# Minibinder design against a Bacteroidota four-helix bundle protein

Target, a four-helix bundle protein from Bacteroidota: MHTYSFEKLEVWKLAKDLSVFLYKITAKFPVEERFVLVSQIRRASVSIASNIAEGSSRISQKDQAYFYTIAFSSTIEVLNQLIICEELEFINQDQLVECRLKVEHITRALSKLKQSILNPKP

Starting binder, 66 residues: VRPLFANGAGTREERRAVLLEFAELQRRRLARDPSPEVARAFNDLLQELLSGKITEEEFRRRVEAL

Co-folded model of the target and the binder:
């Protein structure tokens, strides 16, 4: 029996948890960053979970793979933004390393999910 | 043009302005066509810039080619 809830996908949970983590981290940034840097990070991080959920609801394998590709790209975009944050000293190196581990976990899971859709086992 | 990263000591505000421009370039490029390969290449180039391996001018040129 299949449930239609993307909430049971482990990678969706990972993406949702990353968004919550980043919301807490960026809440401590200087107030002048809220309109550009913070909003960009939060938008990109929410895009990961949103596109995983969207892909999981599609019938077409092509559509599913497309949304998972967007989610993957958004995950890499978040990493770029966090590298910038560390360069600007809004986060420290330990925080960046923690984020890199979360990003790596999500991208590995997305790659596996995309491959299972494009190359289903007989 | 003075270097802002690695070899130079650009102020935080100078570095911020340039780095936010670069983040916007990545966002626009990926909005045109999502590509994990392009996203990763952009990040690799950013790390080369921050470590002093390439100049800002070289970074901009290579990013435009992505």
């Amino acid at each position: 029996m299949h449930t239609y809830s993307f909430e049971k996908l482990e990678v969706w949970k990972l993406a949702k948890d990353l968004s919550v983590f980043l919301y807490k981290i960026t809440a401590k940034f200087p107030v002048e960053e809220r309109f550009v840097l913070v909003s960009q990070i939060r938008r990109a991080s929410v895009s990961i979970a949103s596109n995983i959920a969207e892909g999981s609801s599609r019938i077409s394998q092509k559509d599913q793979a497309y949304f998972y590709t967007i989610a993957f790209s958004s995950t890499i975009e978040v990493l770029n933004q966090l590298i910038i944050c560390e360069e600007l000293e809004f986060i420290n190196q330990d925080q960046l390393v923690e984020c890199r581990l979360k990003v790596e976990h999500i991208t590995r899971a997305l790659s596996k999910l995309k491959q299972s859709i494009l190359n289903p086992k007989p | 043009v003075r270097p802002l990263f690695a070899n130079g000591a650009g102020t935080r505000e100078e570095r911020r302005a340039v780095l936010l421009e670069f983040a916007e370039l990545q966002r626009r490029r990926l909005a045109r066509d999502p590509s994990p390969e392009v996203a990763r290449a952009f990040n690799d180039l950013l790390q080369e810039l921050l470590s002093g391996k390439i100049t800002e001018e070289e970074f901009r040129r290579r990013v435009e080619a992505l």

The site lay along the target's helices, where the hydrophobic Leu37, Phe72, Ile76, Ile83, Ile84 and Leu88 were interspersed with the polar Glu33, Ser73, Glu77, Asn80 and Glu87. The binder met it with its first two helices and the loop between them. All structures and outcomes here came from computation, not experiment. Each mutant was made from, and compared with, the best design so far, called the working design.

Mutant 1. Gln26→Tyr/Ser35→Thr. In the binder's first helix, Gln26 had rested against target Glu77 and Asn80, while Ser35, in the loop, had made a backbone hydrogen bond with target Ser73. The pair probably left the binder holding the target far less tightly, and was dropped. Tyr26 kept both neighbors, but Thr35 only grazed Ser73. The bulky ring or the branched threonine may have fitted poorly.

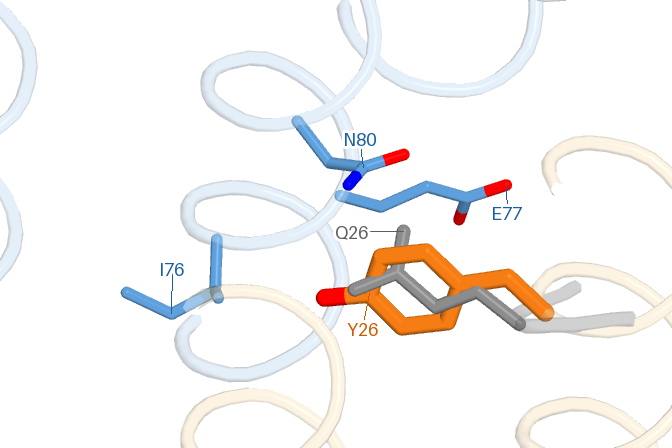
Gln26→Tyr beside target Ile76, Glu77 and Asn80, with the old side chain gray, the new one orange and target residues blue. The close-ups each come from a single predicted structure, whose polar contacts are dashed; some don't hold up in repeat predictions, and the text doesn't count them.

Mutant 2. Phe5→Tyr/Gln26→Asn. Binder loop residue Phe5 had only brushed target Glu87, and Gln26 had lain against Glu77 and Asn80. From what the model said, the pair likely had little effect on binding, so the working design stood. Tyr5 stayed peripheral. Asn26 reached only Asn80, and binder Gln47 settled against target Ile83. A shorter amide seemed tolerable here.

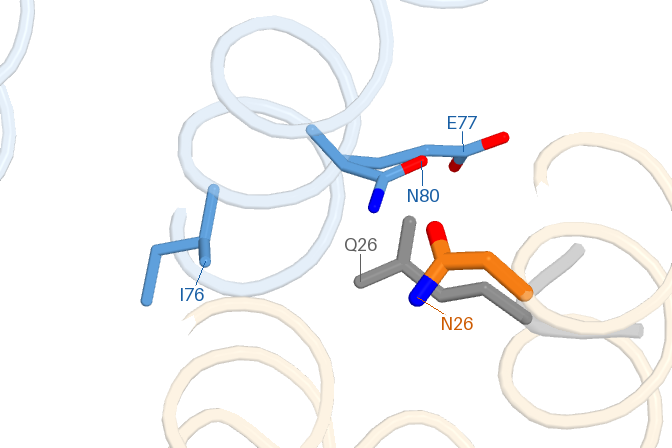
Gln26→Asn beside target Ile76, Glu77 and Asn80.

Mutant 3. Arg16→Trp/Leu19→Met. In the binder's first helix, Arg16 had formed a salt bridge with target Glu33 and leaned on Leu88, while Leu19 had nestled against Ile84, Glu87 and Leu88. With these changes, the modelled complex seemed far more loosely bound, and they were discarded. No reliable placement emerged. Tryptophan cannot supply the salt bridge, and flexible methionine may have fitted worse than leucine.

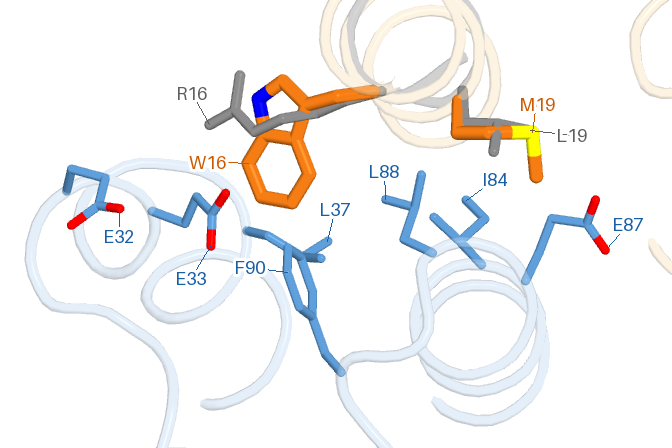
Arg16→Trp/Leu19→Met among target Glu33, Leu37, Ile84, Glu87 and Leu88.

Mutant 4. Arg12→Lys/Leu19→Ile. Binder Arg12, in the first helix, had skimmed target Leu88, Glu89 and Phe90, beside Leu19's patch around Ile84. These changes probably weakened binding greatly and were not kept. The binder's position became uncertain. Charge and hydrophobicity were both preserved, so lysine's shorter reach or isoleucine's different branching may have mattered.

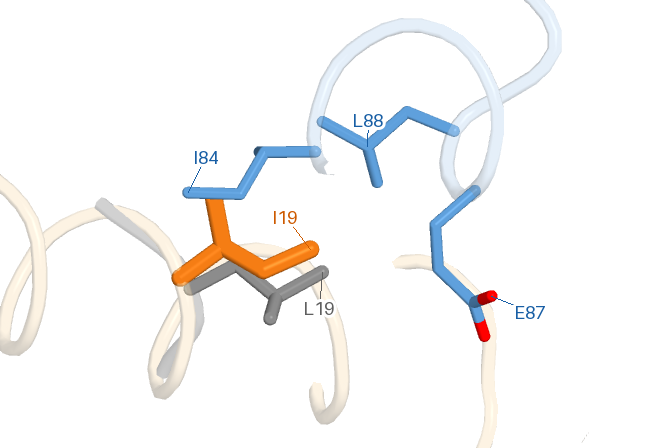
Leu19→Ile beside target Ile84, Glu87 and Leu88.

Mutant 5. Ser35→Ala/Pro36→Asn. Binder Ser35 had hydrogen-bonded to target Ser73, and Pro36, opening the second helix, had sat on Thr69 and Phe72. According to the model, the pair likely diminished binding sharply, and it was set aside. There was no dependable pose to inspect. Serine and proline both favor helix starts, so replacing them together may have unsettled this turn.

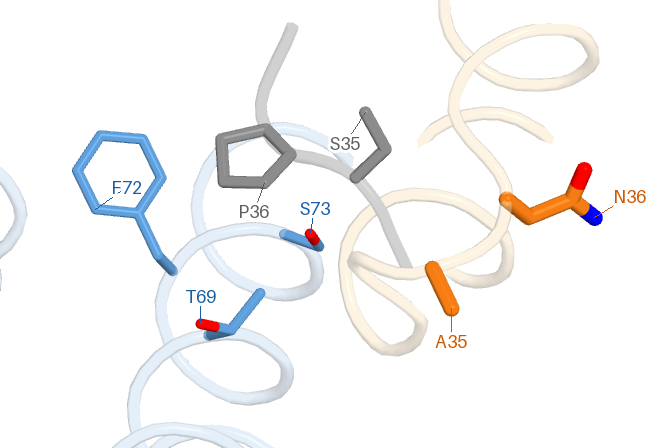
Ser35→Ala/Pro36→Asn laid onto the working design's pose, near target Thr69, Phe72 and Ser73.

Mutant 6. Arg15→Asn/Leu50→Gln. Both binder residues had met target Glu87, Arg15 through a salt bridge from the first helix and Leu50 through packing from the second. The resulting complex seemed much looser in the prediction, and the working design stayed. The model could not place this binder with confidence, perhaps because neutral amides replaced both the charge pairing and the nonpolar contact.

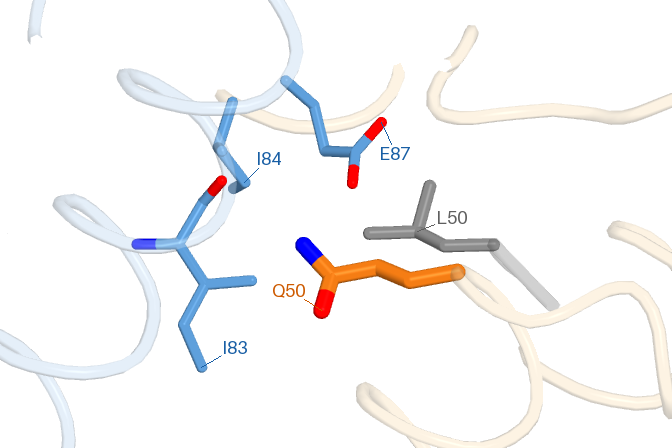
Leu50→Gln beside target Ile83, Ile84 and Glu87.

Mutant 7. Arg16→Leu/Leu19→Arg. Binder Arg16 had paired with target Glu33, and Leu19 had covered Ile84 and Leu88. The swap probably left the binder attached far less tightly, and was rejected. No trustworthy pose resulted. It plausibly put a charge on the hydrophobic patch while depriving Glu33 of its partner.

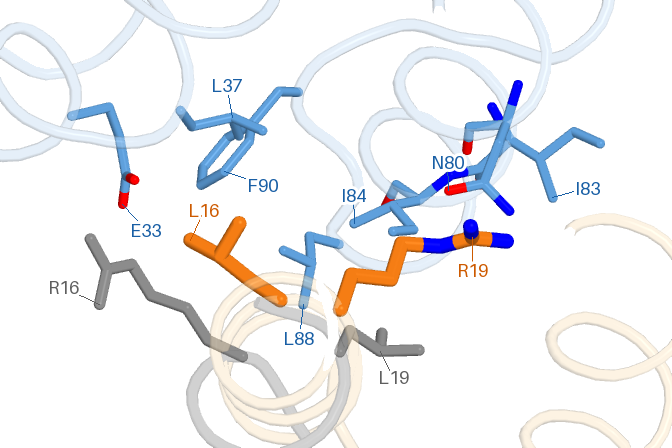
Arg16→Leu/Leu19→Arg laid onto the working design's pose, near target Glu33, Leu37, Ile84 and Leu88.

Mutant 8. Pro34→Ser/Arg40→Asp. Binder loop residue Pro34 had lain on target Tyr66 and Ile70, and Arg40, in the second helix, had grazed Phe72 and Ile76. By the model's account, the pair likely reduced binding greatly, and it was dropped. The arrangement of the chains was unresolved. Both changes put small polar groups opposite nonpolar surface, a probable mismatch.

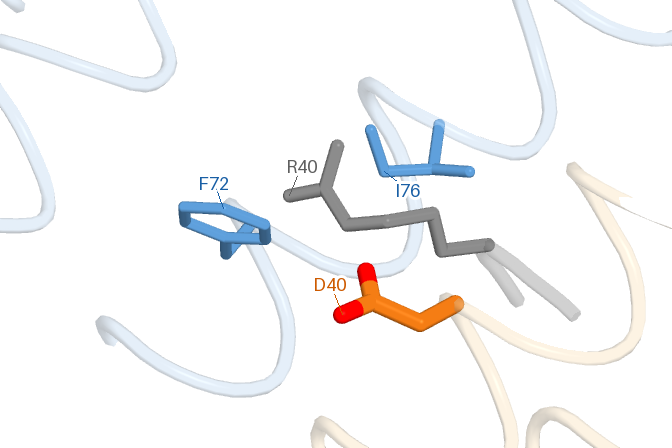
Arg40→Asp laid onto the working design's pose, near target Phe72 and Ile76.

Mutant 9. Glu24→Asp/Leu46→Tyr. Binder Glu24, in the first helix, had just reached target Gln40, and Leu46, in the second, had pressed on Ile83. With this pair, the computed complex seemed far more loosely bound, so neither change was retained. No convincing pose was found. Tyrosine may have been too large for leucine's space, though aspartate also suits helices poorly.

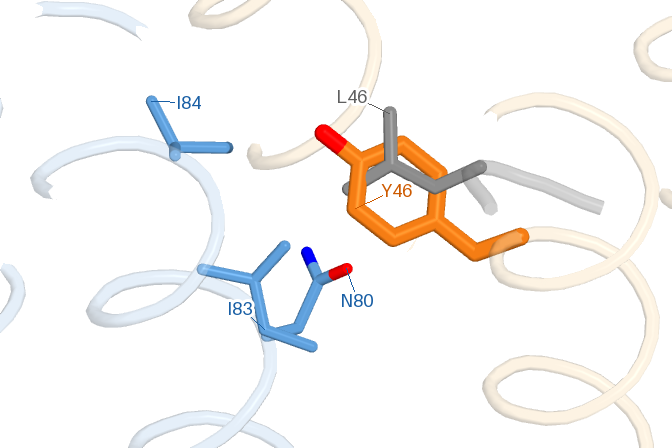
Leu46→Tyr beside target Asn80, Ile83 and Ile84.

Mutant 10. Gln26→Ala/Glu56→Gln. Binder Gln26 had touched target Glu77 and Asn80, whereas Glu56, in the third helix, had no lasting target contact. Binding was probably much weaker, and the mutant was discarded. Neither new residue held steady contact, and the salt bridge from binder Arg15 to target Glu87 disappeared. Alanine was presumably too short to reach Asn80, which both amides had touched.

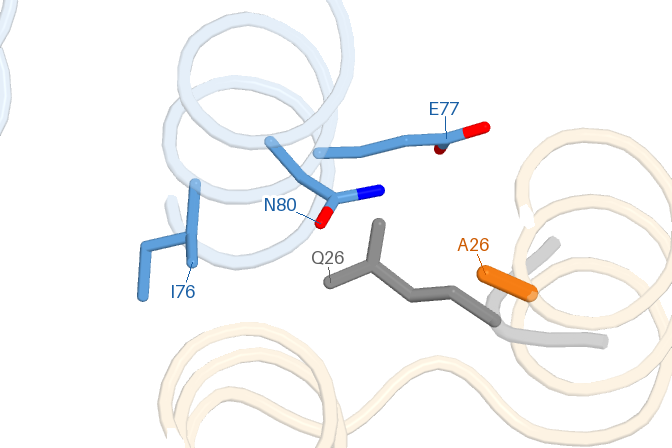
Gln26→Ala beside target Ile76, Glu77 and Asn80.

Mutant 11. Arg15→Ser/Arg27→Asp. In the binder's first helix, Arg15 had bridged to target Glu87, and Arg27 had lightly touched Arg43 and Glu77. The model indicated that the pair likely diminished binding severely, and the working design remained. The pose was again uncertain. Losing the salt bridge and placing an acid near Glu77 could each have hurt.

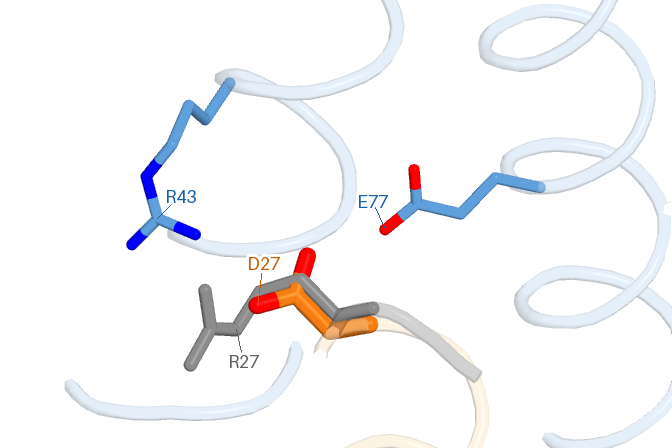
Arg27→Asp laid onto the working design's pose, near target Arg43 and Glu77.

Mutant 12. Pro36→Glu/Leu50→Ile. At opposite ends of the binder's second helix, Pro36 had rested on target Thr69 and Phe72, and Leu50 on Glu87. With these changes, the modelled complex seemed more tightly bound, and it became the working design. Glu36 kept Phe72 and formed a salt bridge with target Lys114, while Ile50 still met Glu87. Binder Leu30 gained contact with target Ser73 as Ser35 lost its hydrogen bond there, so that bond appeared dispensable. The salt bridge, beyond the reach of neutral Asn36, was a plausible benefit, though neither change was tested alone.

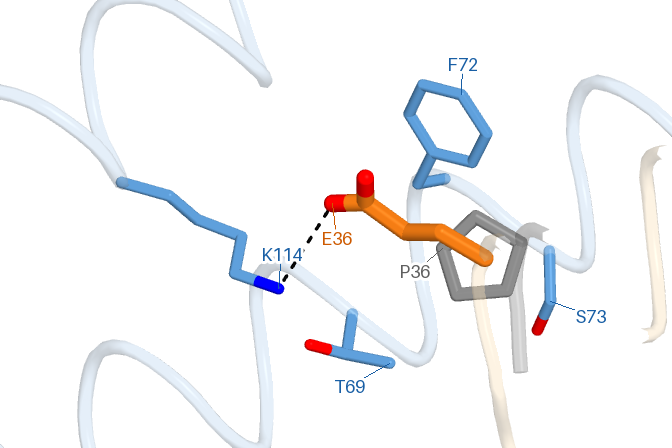
Pro36→Glu among target Thr69, Phe72, Ser73 and Lys114.

Mutant 13. Gln26→Asn/Ile50→Arg. In the new working design, binder Gln26 had touched target Glu77 and hydrogen-bonded to Asn80, and Ile50 had lain against Glu87. The pair probably left the binder gripping far less tightly, and was not kept. Arg50 met Ile83 and formed salt bridges with Glu86 and Glu87, and binder Phe42 reached Asn80. However, Asn26 hardly touched Asn80, binder Asn43 lost its hydrogen bond to it, and Leu19 left target Leu88. Asn26 had been tolerated in mutant 2, so arginine may have shifted the interface, although the background differed.

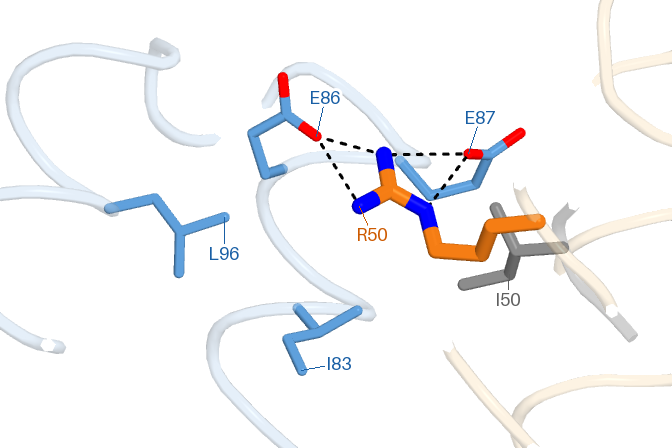
Ile50→Arg among target Ile83, Glu86, Glu87 and Leu96.

Mutant 14. Leu46→Asp/Gln47→Asn. In the binder's second helix, Leu46 had fitted against target Asn80, Ile83 and Ile84, and Gln47 had brushed Ile83 and Arg100. From the model, the pair likely cut binding sharply, and it was dropped. No reliable complex emerged. Burying a carboxylate against isoleucines would probably be costly.

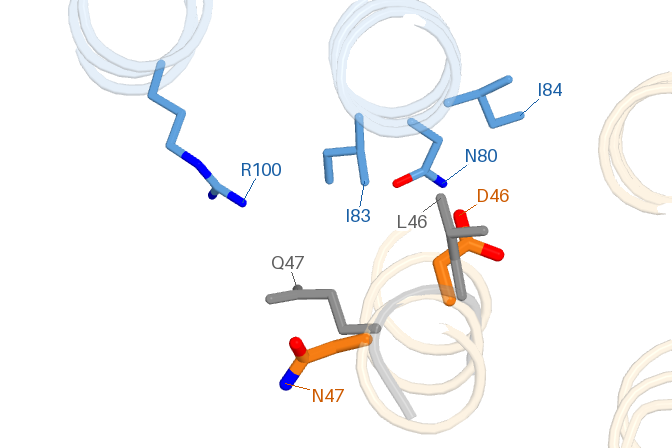
Leu46→Asp/Gln47→Asn laid onto the working design's pose, near target Asn80, Ile83, Ile84 and Arg100.

Mutant 15. Ala17→Pro/Arg40→Leu. Binder Ala17, in the first helix, had made no steady target contact, and Arg40 had leaned on target Phe72. With this pair, the predicted complex seemed tighter, and both changes were carried forward. Leu40 covered both Phe72 and Ile76, a nonpolar surface that likely suited it better than arginine or aspartate. Pro17 made no steady contact either. Proline usually strains a helix, and its contribution was unclear.

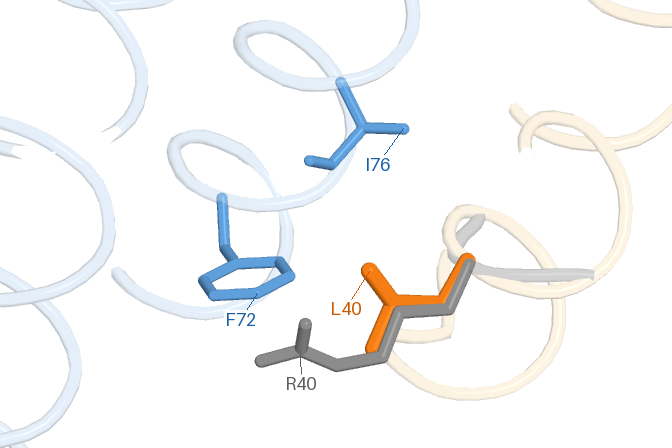
Arg40→Leu beside target Phe72 and Ile76.

Mutant 16. Gln47→Arg/Glu64→Ala. Neither binder Gln47 nor Glu64, in the third helix, had held a lasting target contact in the working design. The binder probably held the target about as tightly as before, and the changes were not adopted. Arg47 only grazed target Arg100 and Ala64 stayed clear, consistent with both lying outside the main interface.

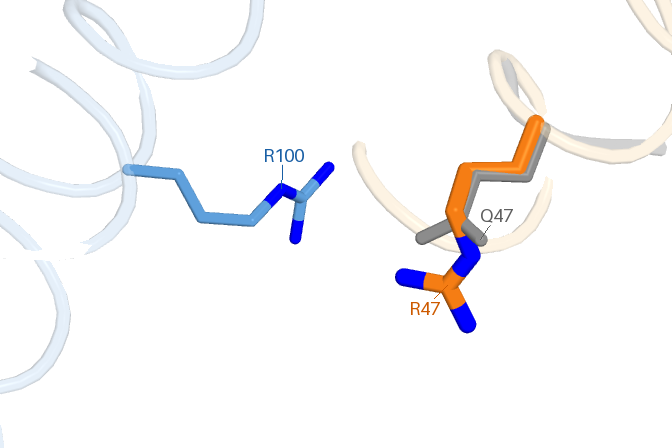
Gln47→Arg near target Arg100.

The best design overall was mutant 15, carrying Ala17→Pro/Pro36→Glu/Arg40→Leu/Leu50→Ile. It had a confidently modelled interface and was predicted to bind far better than the starting binder.

Final binder: VRPLFANGAGTREERRPVLLEFAELQRRRLARDPSEEVALAFNDLLQELISGKITEEEFRRRVEAL

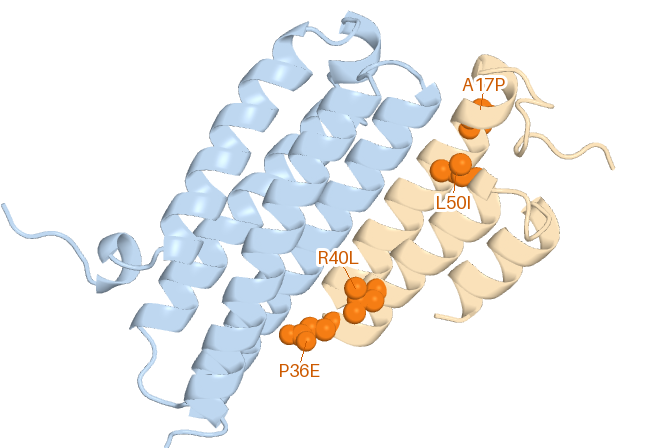
The final complex, with the target pale blue, the binder pale orange and side chains that differ from the start as orange spheres.

Because changes came in pairs, the preferences of single positions were inferred. The predictions favored leucine at binder positions 19, 40 and 46, covering the target's Ile84/Leu88, Phe72/Ile76 and Ile83/Ile84 surfaces, with nonpolar side chains at 34 and 50. They favored the amides Gln26 and Asn43 for hydrogen bonding to target Asn80. Around this core they favored complementary charges: binder Arg12, Arg15 and Arg16 opposite target Glu89, Glu87 and Glu33, and binder Glu36 opposite target Lys114.

The predictions disfavored mutants that removed those arginines, replaced Leu19 even conservatively, put acids on the hydrophobic patches, or placed tyrosine at 26 or 46 or alanine at 26. Extra salt bridges from position 50 did not appear to make up for lost contacts with target Asn80 and Leu88.